# Reading an antibody interface on a Streptomyces chitin-binding protein

Target, from a Streptomyces chitin-binding type-3 domain-containing protein: MAQSDWDFAKYSVKFAGVTPPTGTPTPTPTPTPTSCKPAWNSSTAYTGGTEVSYEQHNWKAKWWTQNEVPGASTWGPWQDEGAC

Starting antibody Fv: VH: DVQLQESGPSLVKPSQTLSLTCSVTGDSVTRGPSSWIRKFPGNRLEYMGYVNSQGIPFYNPSLKSRISITRDTSKNQYYLDLNSVTTEDTATYYCANIMAEYWGQGTLVTVSA VL: DIVLTQSPATLSVTPGNSVSLSCRASQSVDDNLHWYQQKSHESPRLLIKAASERASGIPSRFSGSGSGTDFTLSINSVETEDFGMYFCQQFSFPFFTFGGGTKLEIK

Backbone model:
């Protein structure tokens, strides 16, 4: 069963003096991968709310946009929706 | 807290250029506060344009040949220049972020001979 | 051009009663619609974003609904501080058009 990555990373080192748990941890569900939306195109005008893919991520337009690269700025029109 | 403050003349003569400054604290002009919106007498609002984080302007076509929005990141300010004004440009001018979530207090500009 | 038509233009209400304000778009704007309140001598204040999400600090008596072309702002149990202008704005199409506004006034 998979454990949460946060259980083993930084905090394991910080808790070296702590008594280990005696029970079996309940597994955390793994998120389902999302399929990629149609690819972003620099010449296409996108209405707000439209979803595209770019660089293996899905992006949703926060407002109308044209010729603005997804992820070029965190304050731009494209909201990162996660890997695909 | 984000604060936006408009400054500039309250009276401009026809055919001149209206120039306004938006001073920003609590956020960067490269992140969000980079739009101008105006309210005409009679409560009609118009989104004039904005500058994106890359410095690229997007202007309302009704104003395209007359409007310029620029910024100075070292002063954390951005600017409106509206050329060749007429009395129809009399309005309260607001600076705001692109999605209009934060607004300045507004400044009334009257265009009159 | 996208036109947002707000109705009614003026709405008279006794405090304590509930009201609904309409905003209709000439084309679908999905849920990309904000609602603003503007009281006399103040700047506009964001009430509702994305058709239905209350902005930070907005009382729960304000709610938004709708998608596509037909949107409603509801105010349950209007308080005296709620009187003023209400505007809708869309972000789906260029230049982020505003509606003409609804004036909420005391009856």
């Amino acid at each position: 069963m998979a454990q949460s990555d946060w259980d083993f990373a930084k905090y394991s080192v910080k808790f070296a003096g702590v008594t280990p748990p005696t029970g079996t941890p309940t597994p955390t569900p793994t998120p389902t991968p999302t399929s990629c939306k149609p690819a972003w195109n620099s010449s296409t005008a996108y209405t707000g709310g439209t979803e595209v893919s770019y660089e293996q991520h899905n992006w949703k337009a926060k407002w109308w946009t044209q010729n603005e690269v997804p992820g070029a700025s965190t304050w731009g029109p494209w909201q990162d929706e996660g890997a695909c | 807290d984000v604060q936006l403050q408009e400054s500039g003349p309250s009276l401009v003569k026809p055919s001149q250029t209206l120039s306004l400054t938006c001073s920003v604290t609590g956020d960067s002009v490269t992140r969000g506060p980079s739009s101008w919106i105006r309210k005409f007498p009679g409560n009609r609002l118009e989104y004039m344009g904005y500058v994106n984080s890359q410095g690229i302007p997007f202007y309302n076509p009704s104003l395209k040949s007359r409007i310029s929005i620029t910024r100075d990141t070292s002063k954390n300010q951005y600017y409106l220049d509206l050329n060749s004004v007429t009395t129809e440009d009399t309005a309260t001018y607001y600076c705001a972020n692109i999605m209009a979530e934060y607004w300045g207090q507004g400044t009334l500009v009257t265009v009159s001979a | 051009d996208i036109v947002l038509t707000q109705s009614p233009a003026t709405l008279s209400v006794t405090p304590g009663n509930s009201v609904s304000l309409s905003c209709r778009a000439s084309q679908s704007v999905d849920d990309n619609l904000h609602w603003y309140q503007q009281k006399s001598h103040e700047s506009p204040r964001l009430l509702i974003k994305a058709a239905s999400e209350r902005a930070s600090g907005i009382p729960s008596r304000f709610s938004g609904s709708g998608s596509g072309t037909d949107f409603t702002l509801s105010i349950n149990s209007v308080e005296t501080e709620d009187f003023g202008m209400y505007f809708c704005q869309q972000f789906s199409f260029p230049f982020f058009t505003f509606g003409g506004g609804t004036k909420l006034e005391i009856k």

The site comprised the target's strand residues Gly49, Lys60 and Ala61, and loop residues Met1, Thr47, Gly48, Lys62 to Trp64, Gln66 to Glu68, and Ser73 to Trp75. Numbering ran sequentially along each chain, without an antibody numbering scheme. All structures and binding changes were computed, and none was measured in the lab. Each variant was built from and compared with the current lead, initially the starting Fv.

## 1. Heavy-chain CDR1

The way I see it, heavy-chain p.Gly32Tyr was a non-event for predicted binding. Glycine had made no steady contact, and the much larger tyrosine only grazed target Trp75. The mutation was not kept.

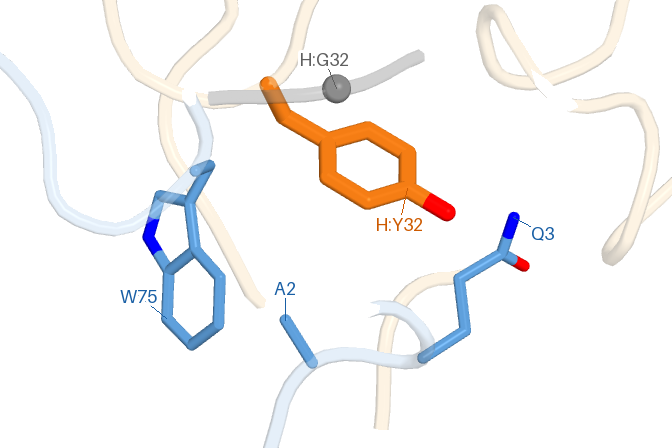
Heavy-chain p.Gly32Tyr with target Ala2, Gln3 and Trp75, showing the old residue in gray, the new in orange and the target in blue. Only one of the repeated predictions is pictured each time, with dashes for its possible hydrogen bonds; some don't hold up in repeat predictions, and the text doesn't count them.

## 2. Heavy-chain CDR2 and light-chain CDR3

For heavy-chain p.Tyr50Leu with light-chain p.Ser92Asp/p.Pro94Leu, predicted binding deteriorated. Heavy-chain Tyr50 had brushed target Trp63, Trp64 and Glu68. Light-chain Ser92 had formed a backbone hydrogen bond with target Gly48, while Pro94 rested against target Trp64. The variant could not be placed reliably, leaving the cause unresolved, and it was dropped.

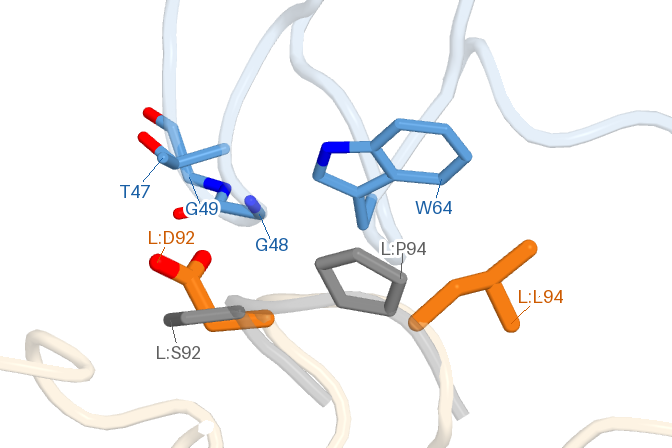
Light-chain p.Ser92Asp/p.Pro94Leu, overlaid on the earlier pose, with target Thr47, Gly48 and Trp64.

## 3. Heavy-chain CDR1 and CDR3, light-chain CDR1

Predicted affinity for heavy-chain p.Pro33Phe/p.Met99Glu with light-chain p.Asn32Val went up sharply. Heavy-chain position 33 made no steady contact before or after. Heavy-chain Glu99 retained methionine's packing against target Trp63 and also reached target Lys62, whose positive charge may have suited it. Light-chain Val32 gave up asparagine's hydrogen bond to the target Gly48 backbone but still lay against that residue, a reasonable fit for a small nonpolar group.

Hydrogen bonds also appeared from heavy-chain Arg31 to target Thr74 and from heavy-chain Ser53 to target Glu68. No single mutation could be credited, and all three entered the new lead.

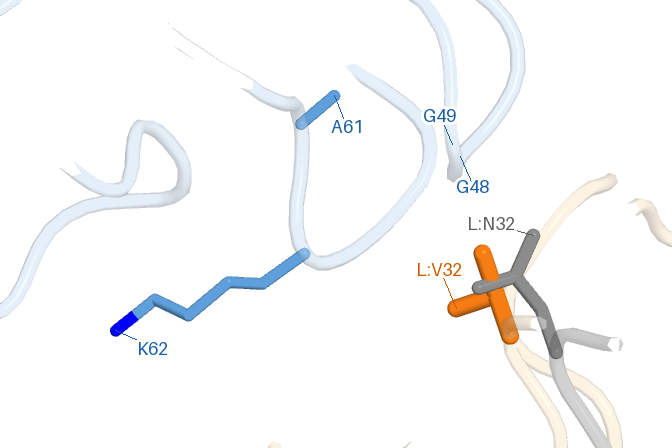
Light-chain p.Asn32Val with target Gly48, Gly49, Ala61 and Lys62.

## 4. Light-chain CDR3

In the light-chain p.Phe91Leu variant, the modelled interaction was strengthened. Both residues packed against target Trp63 and formed a backbone hydrogen bond with target Trp64, so the contacts did not explain the gain. The smaller, more flexible leucine may have fitted the indole ring better. This variant became the current lead.

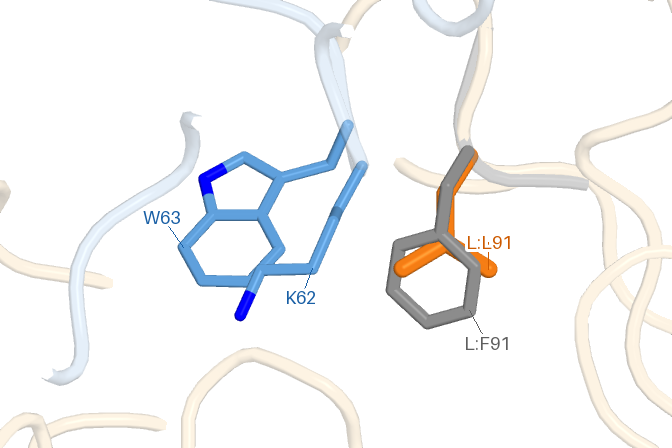
Light-chain p.Phe91Leu with target Lys62 and Trp63.

## 5. Heavy-chain CDR2 and light-chain CDR3

With heavy-chain p.Phe58Tyr and light-chain p.Phe93Tyr/p.Pro94Met in place, predicted binding was about the same as for the current lead. Heavy-chain Tyr58 and light-chain Met94 still met target Trp64, and light-chain Tyr93 still met target Thr47. Heavy-chain Gln54 lost its hydrogen bond to the target Asn67 backbone. The lead stood.

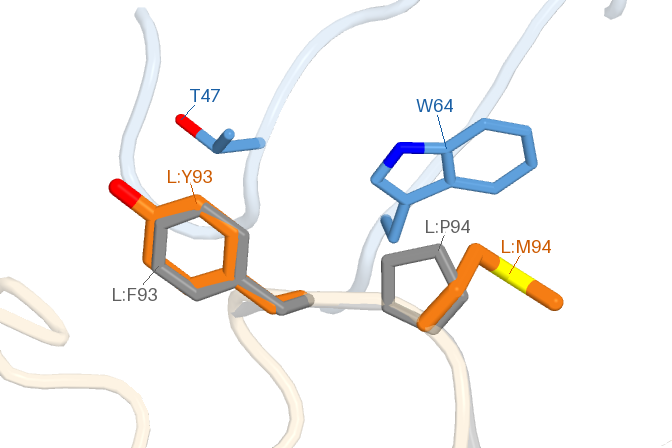
Light-chain p.Phe93Tyr/p.Pro94Met with target Thr47 and Trp64.

## 6. Heavy-chain CDR2

As I read the prediction, heavy-chain p.Phe58Tyr alone made little difference to binding. The pose shifted, but the ring stayed against target Trp64 and the added hydroxyl found no bonding partner on the target. Phenylalanine was retained.

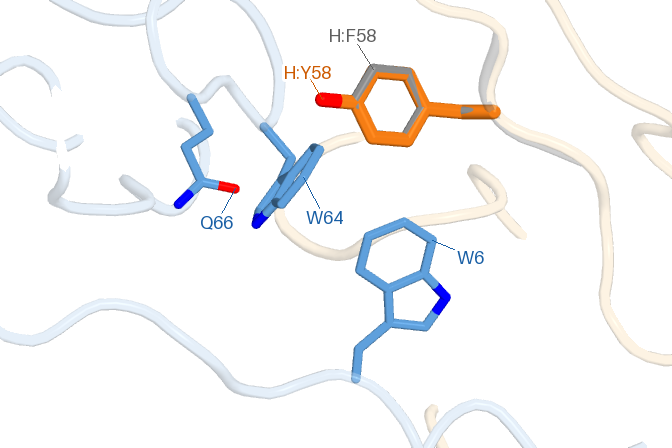
Heavy-chain p.Phe58Tyr with target Trp6, Trp64 and Gln66.

## 7. Heavy-chain CDR1

For heavy-chain p.Gly32Tyr, now on the current lead, computed binding persisted essentially unchanged. Glycine had only skimmed target Trp75, whereas tyrosine packed against Trp75, Gly76 and Pro77. In the shifted pose, heavy-chain Val2 and Phe33 also reached target Trp75, and heavy-chain Glu99 formed a salt bridge with target Lys62.

However, heavy-chain Arg31 and Ser53 left target Trp75, and Arg31 lost its bond to target Thr74. Gains and losses apparently cancelled, and the mutation was not adopted.

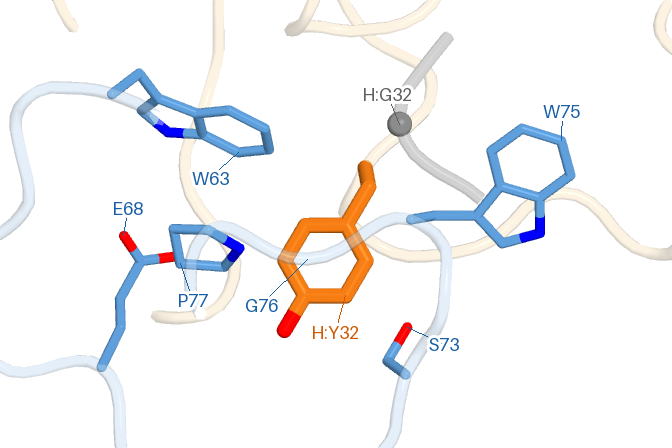
Heavy-chain p.Gly32Tyr with target Trp75, Gly76 and Pro77.

## 8. Light-chain CDR3

Predicted affinity for light-chain p.Leu91Ile went down. Isoleucine kept the packing against target Trp63 and the backbone bond with target Trp64, but the pose moved and heavy-chain Gln54 lost its bond to target Asn67. That bond had also vanished in variant 5 without a net penalty. A likelier cause was shape, since isoleucine branches closer to the backbone than leucine. Leucine stayed.

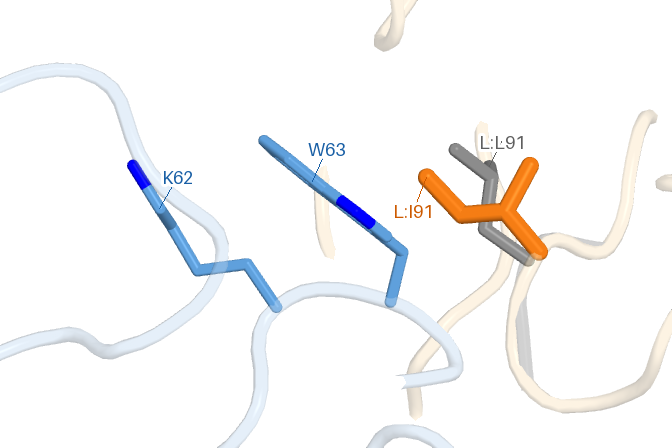
Light-chain p.Leu91Ile with target Lys62 and Trp63.

## 9. Heavy-chain CDR2

In the heavy-chain p.Gln54Arg variant, the modelled interaction was preserved. Arginine maintained glutamine's packing and hydrogen bond with target Asn67 and additionally touched target Glu68. The opposite charges formed no salt bridge, perhaps explaining the lack of benefit. The lead was unchanged.

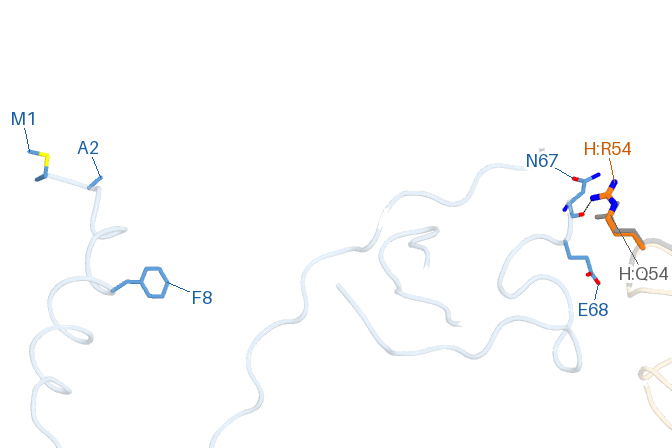
Heavy-chain p.Gln54Arg with target Asn67 and Glu68.

## 10. Heavy-chain CDR1 and CDR3, light-chain CDR3

With heavy-chain p.Arg31Tyr/p.Glu99Leu and light-chain p.Ser92Arg in place, predicted binding was far weaker than for the current lead. Heavy-chain Tyr31 stayed against target Trp75 but lacked the bond to Thr74. Heavy-chain Leu99 still met target Trp63 but removed a negative charge near Lys62.

Light-chain Arg92 kept the backbone bond with target Gly48 and reached Thr47, but lost serine's side-chain bond to Gly48. The pose shifted, and light-chain Asp30 left target Gly49. The lost charge or added bulk might have been responsible, but neither was tested alone. The variant was discarded.

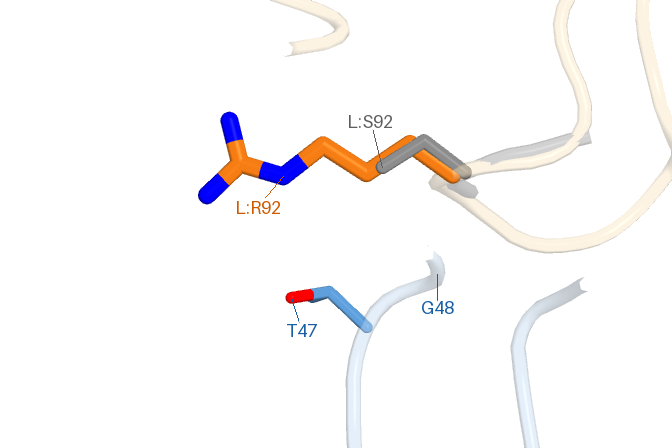
Light-chain p.Ser92Arg with target Thr47 and Gly48.

## 11. Heavy-chain CDR2 and CDR3, light-chain CDR1

To my eye, heavy-chain p.Ser53Glu/p.Glu99Asp with light-chain p.Val29Ile was neutral for predicted binding. Heavy-chain Glu53 kept its backbone bond to target Glu68 but traded serine's side-chain bond for one to target Ser73, while bringing like charges together at Glu68. Heavy-chain Asp99 remained against target Trp63, and light-chain position 29 still only grazed target Gly48.

Heavy-chain Arg31 and Ile98 lost contacts with target Thr74 and Trp75, respectively. These effects may have balanced, and nothing was carried forward.

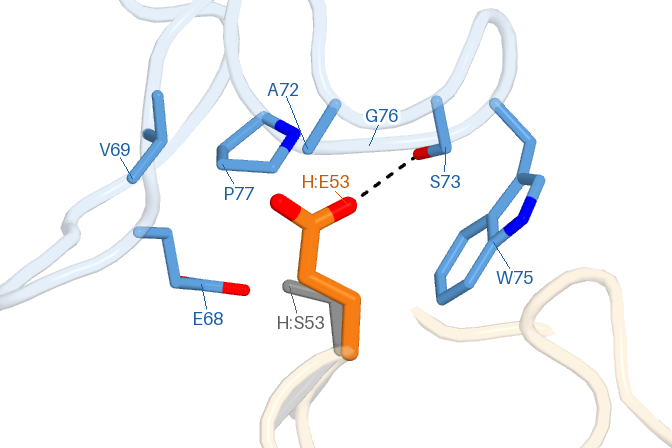
Heavy-chain p.Ser53Glu with target Glu68, Ser73 and Trp75.

## 12. Heavy-chain CDR2, light-chain CDR1 and CDR3

For heavy-chain p.Asn52Tyr with light-chain p.Val32Tyr/p.Phe93Tyr, computed binding deteriorated greatly. The original residues had lain against target Glu68, Gly48 and Thr47, respectively, and no dependable pose emerged for the variant. Because light-chain Tyr93 had been tolerated in variant 5, crowding by either of the other tyrosines was a plausible but unproven cause. The lead remained.

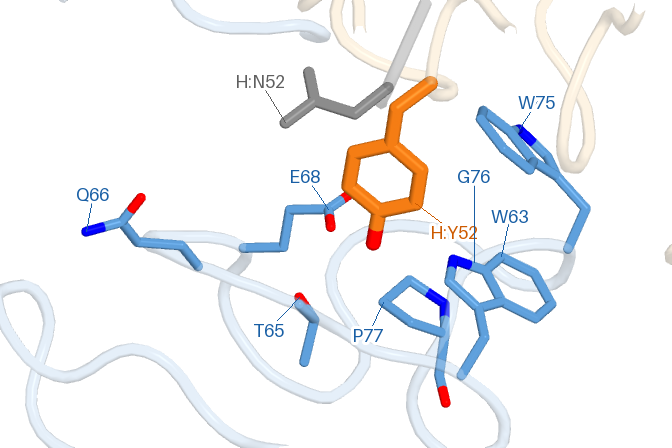
Heavy-chain p.Asn52Tyr, overlaid on the earlier pose, with target Trp63, Glu68 and Trp75.

## 13. Heavy-chain CDR1 and light-chain CDR3

Predicted affinity for heavy-chain p.Gly32Tyr with light-chain p.Ser92Ala/p.Pro94Met stayed about the same. Heavy-chain Tyr32 packed against target Ser73, Trp75 and Gly76. The pose shifted much as in variant 7, with heavy-chain Val2, Phe33 and Tyr102 replacing Arg31 and Ser53 around target Trp75, and the bond to target Thr74 disappearing.

Light-chain Met94 took over proline's contact with target Trp64. Light-chain Ala92 kept the backbone bond with target Gly48, suggesting that serine's hydroxyl was dispensable here. None of the mutations was kept.

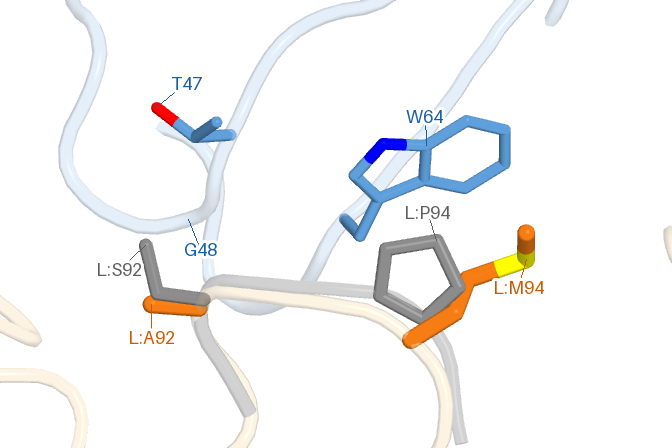
Light-chain p.Ser92Ala/p.Pro94Met with target Thr47, Gly48 and Trp64.

## 14. Light-chain CDR3

In the light-chain p.Phe93Tyr variant, the modelled interaction was maintained. Either ring lay against target Thr47, and heavy-chain Gln54 again lost its bond to target Asn67 without evident cost. This result supported the reading of variant 12, but left the lead in place.

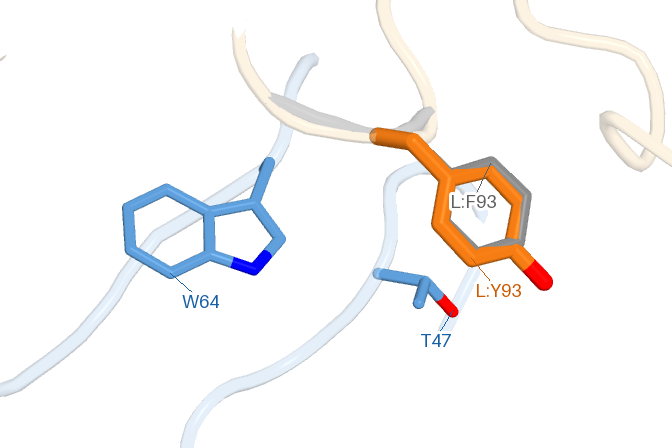
Light-chain p.Phe93Tyr with target Thr47 and Trp64.

## 15. Heavy-chain CDR1 and CDR2, light-chain CDR3

With heavy-chain p.Arg31Met/p.Phe58His and light-chain p.Leu91Trp in place, predicted binding was much weaker than for the current lead. The new residues still touched target Trp75, Trp64 and Trp63, respectively, and heavy-chain Gln54 gained contact with target Glu68.

Heavy-chain Met31 lacked the bond to target Thr74, but several neutral variants had lost it too. Light-chain Trp91 kept its backbone bond yet may have been too large, or heavy-chain His58 too polar. The contacts could not decide, and the variant was dropped.

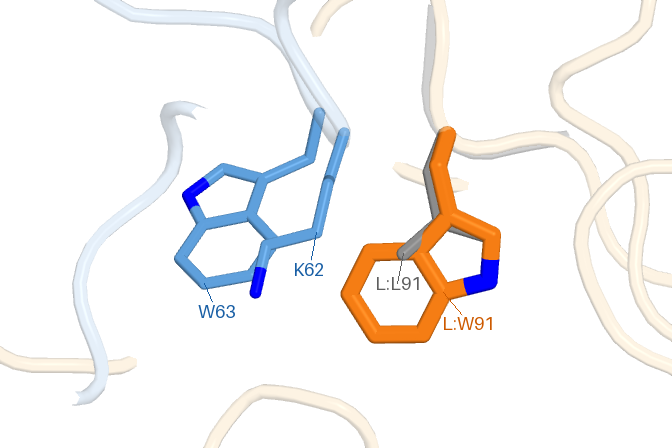
Light-chain p.Leu91Trp with target Lys62 and Trp63.

## The best design

Variant 4 finished best, carrying heavy-chain p.Pro33Phe/p.Met99Glu and light-chain p.Asn32Val/p.Phe91Leu. Its interface was confidently modelled, and its predicted binding far exceeded that of the starting Fv.

Final sequence: VH: DVQLQESGPSLVKPSQTLSLTCSVTGDSVTRGFSSWIRKFPGNRLEYMGYVNSQGIPFYNPSLKSRISITRDTSKNQYYLDLNSVTTEDTATYYCANIEAEYWGQGTLVTVSA VL: DIVLTQSPATLSVTPGNSVSLSCRASQSVDDVLHWYQQKSHESPRLLIKAASERASGIPSRFSGSGSGTDFTLSINSVETEDFGMYFCQQLSFPFFTFGGGTKLEIK

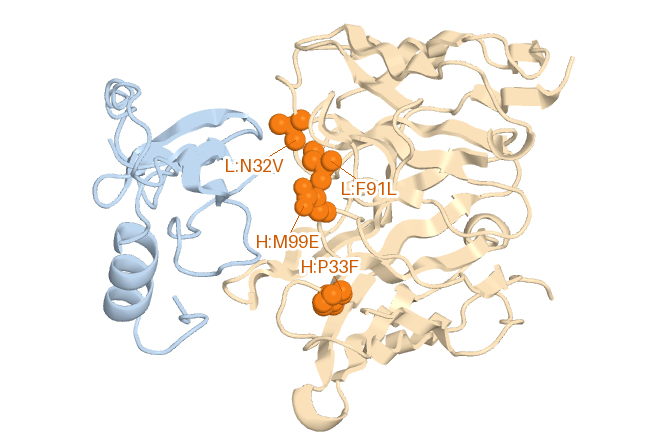
The final complex, with the target pale blue, the binder pale orange and the mutated side chains as orange spheres.

## What the predictions favored against this target

The predictions favored an interface built around three target tryptophans. Trp63 was covered by heavy-chain Ile98 and Glu99 and light-chain Leu91 and Phe96. Leucine outperformed phenylalanine and isoleucine at light-chain 91, and an acid at heavy-chain 99 was part of the largest gain. Trp64 took phenylalanine or tyrosine at heavy-chain 58, and proline or methionine at light-chain 94. Trp75 accepted different arrangements of partners without rewarding extra bulk at heavy-chain 32.

Target Gly48 suited compact neighbors, namely light-chain Val32 and serine or alanine at light-chain 92, while target Thr47 accepted either aromatic ring tried at light-chain 93. Polar support came from backbone bonds at light-chain 91 and 92, heavy-chain Ser53 bonding to target Glu68, and light-chain Asp31 pairing with target Lys60.

The clearest thing to avoid was isoleucine at light-chain 91. Bulky residues at light-chain 32, 91 and 92 or heavy-chain 52, and replacement of heavy-chain Arg31, also warranted caution, although those losses in predicted binding came from combined mutations.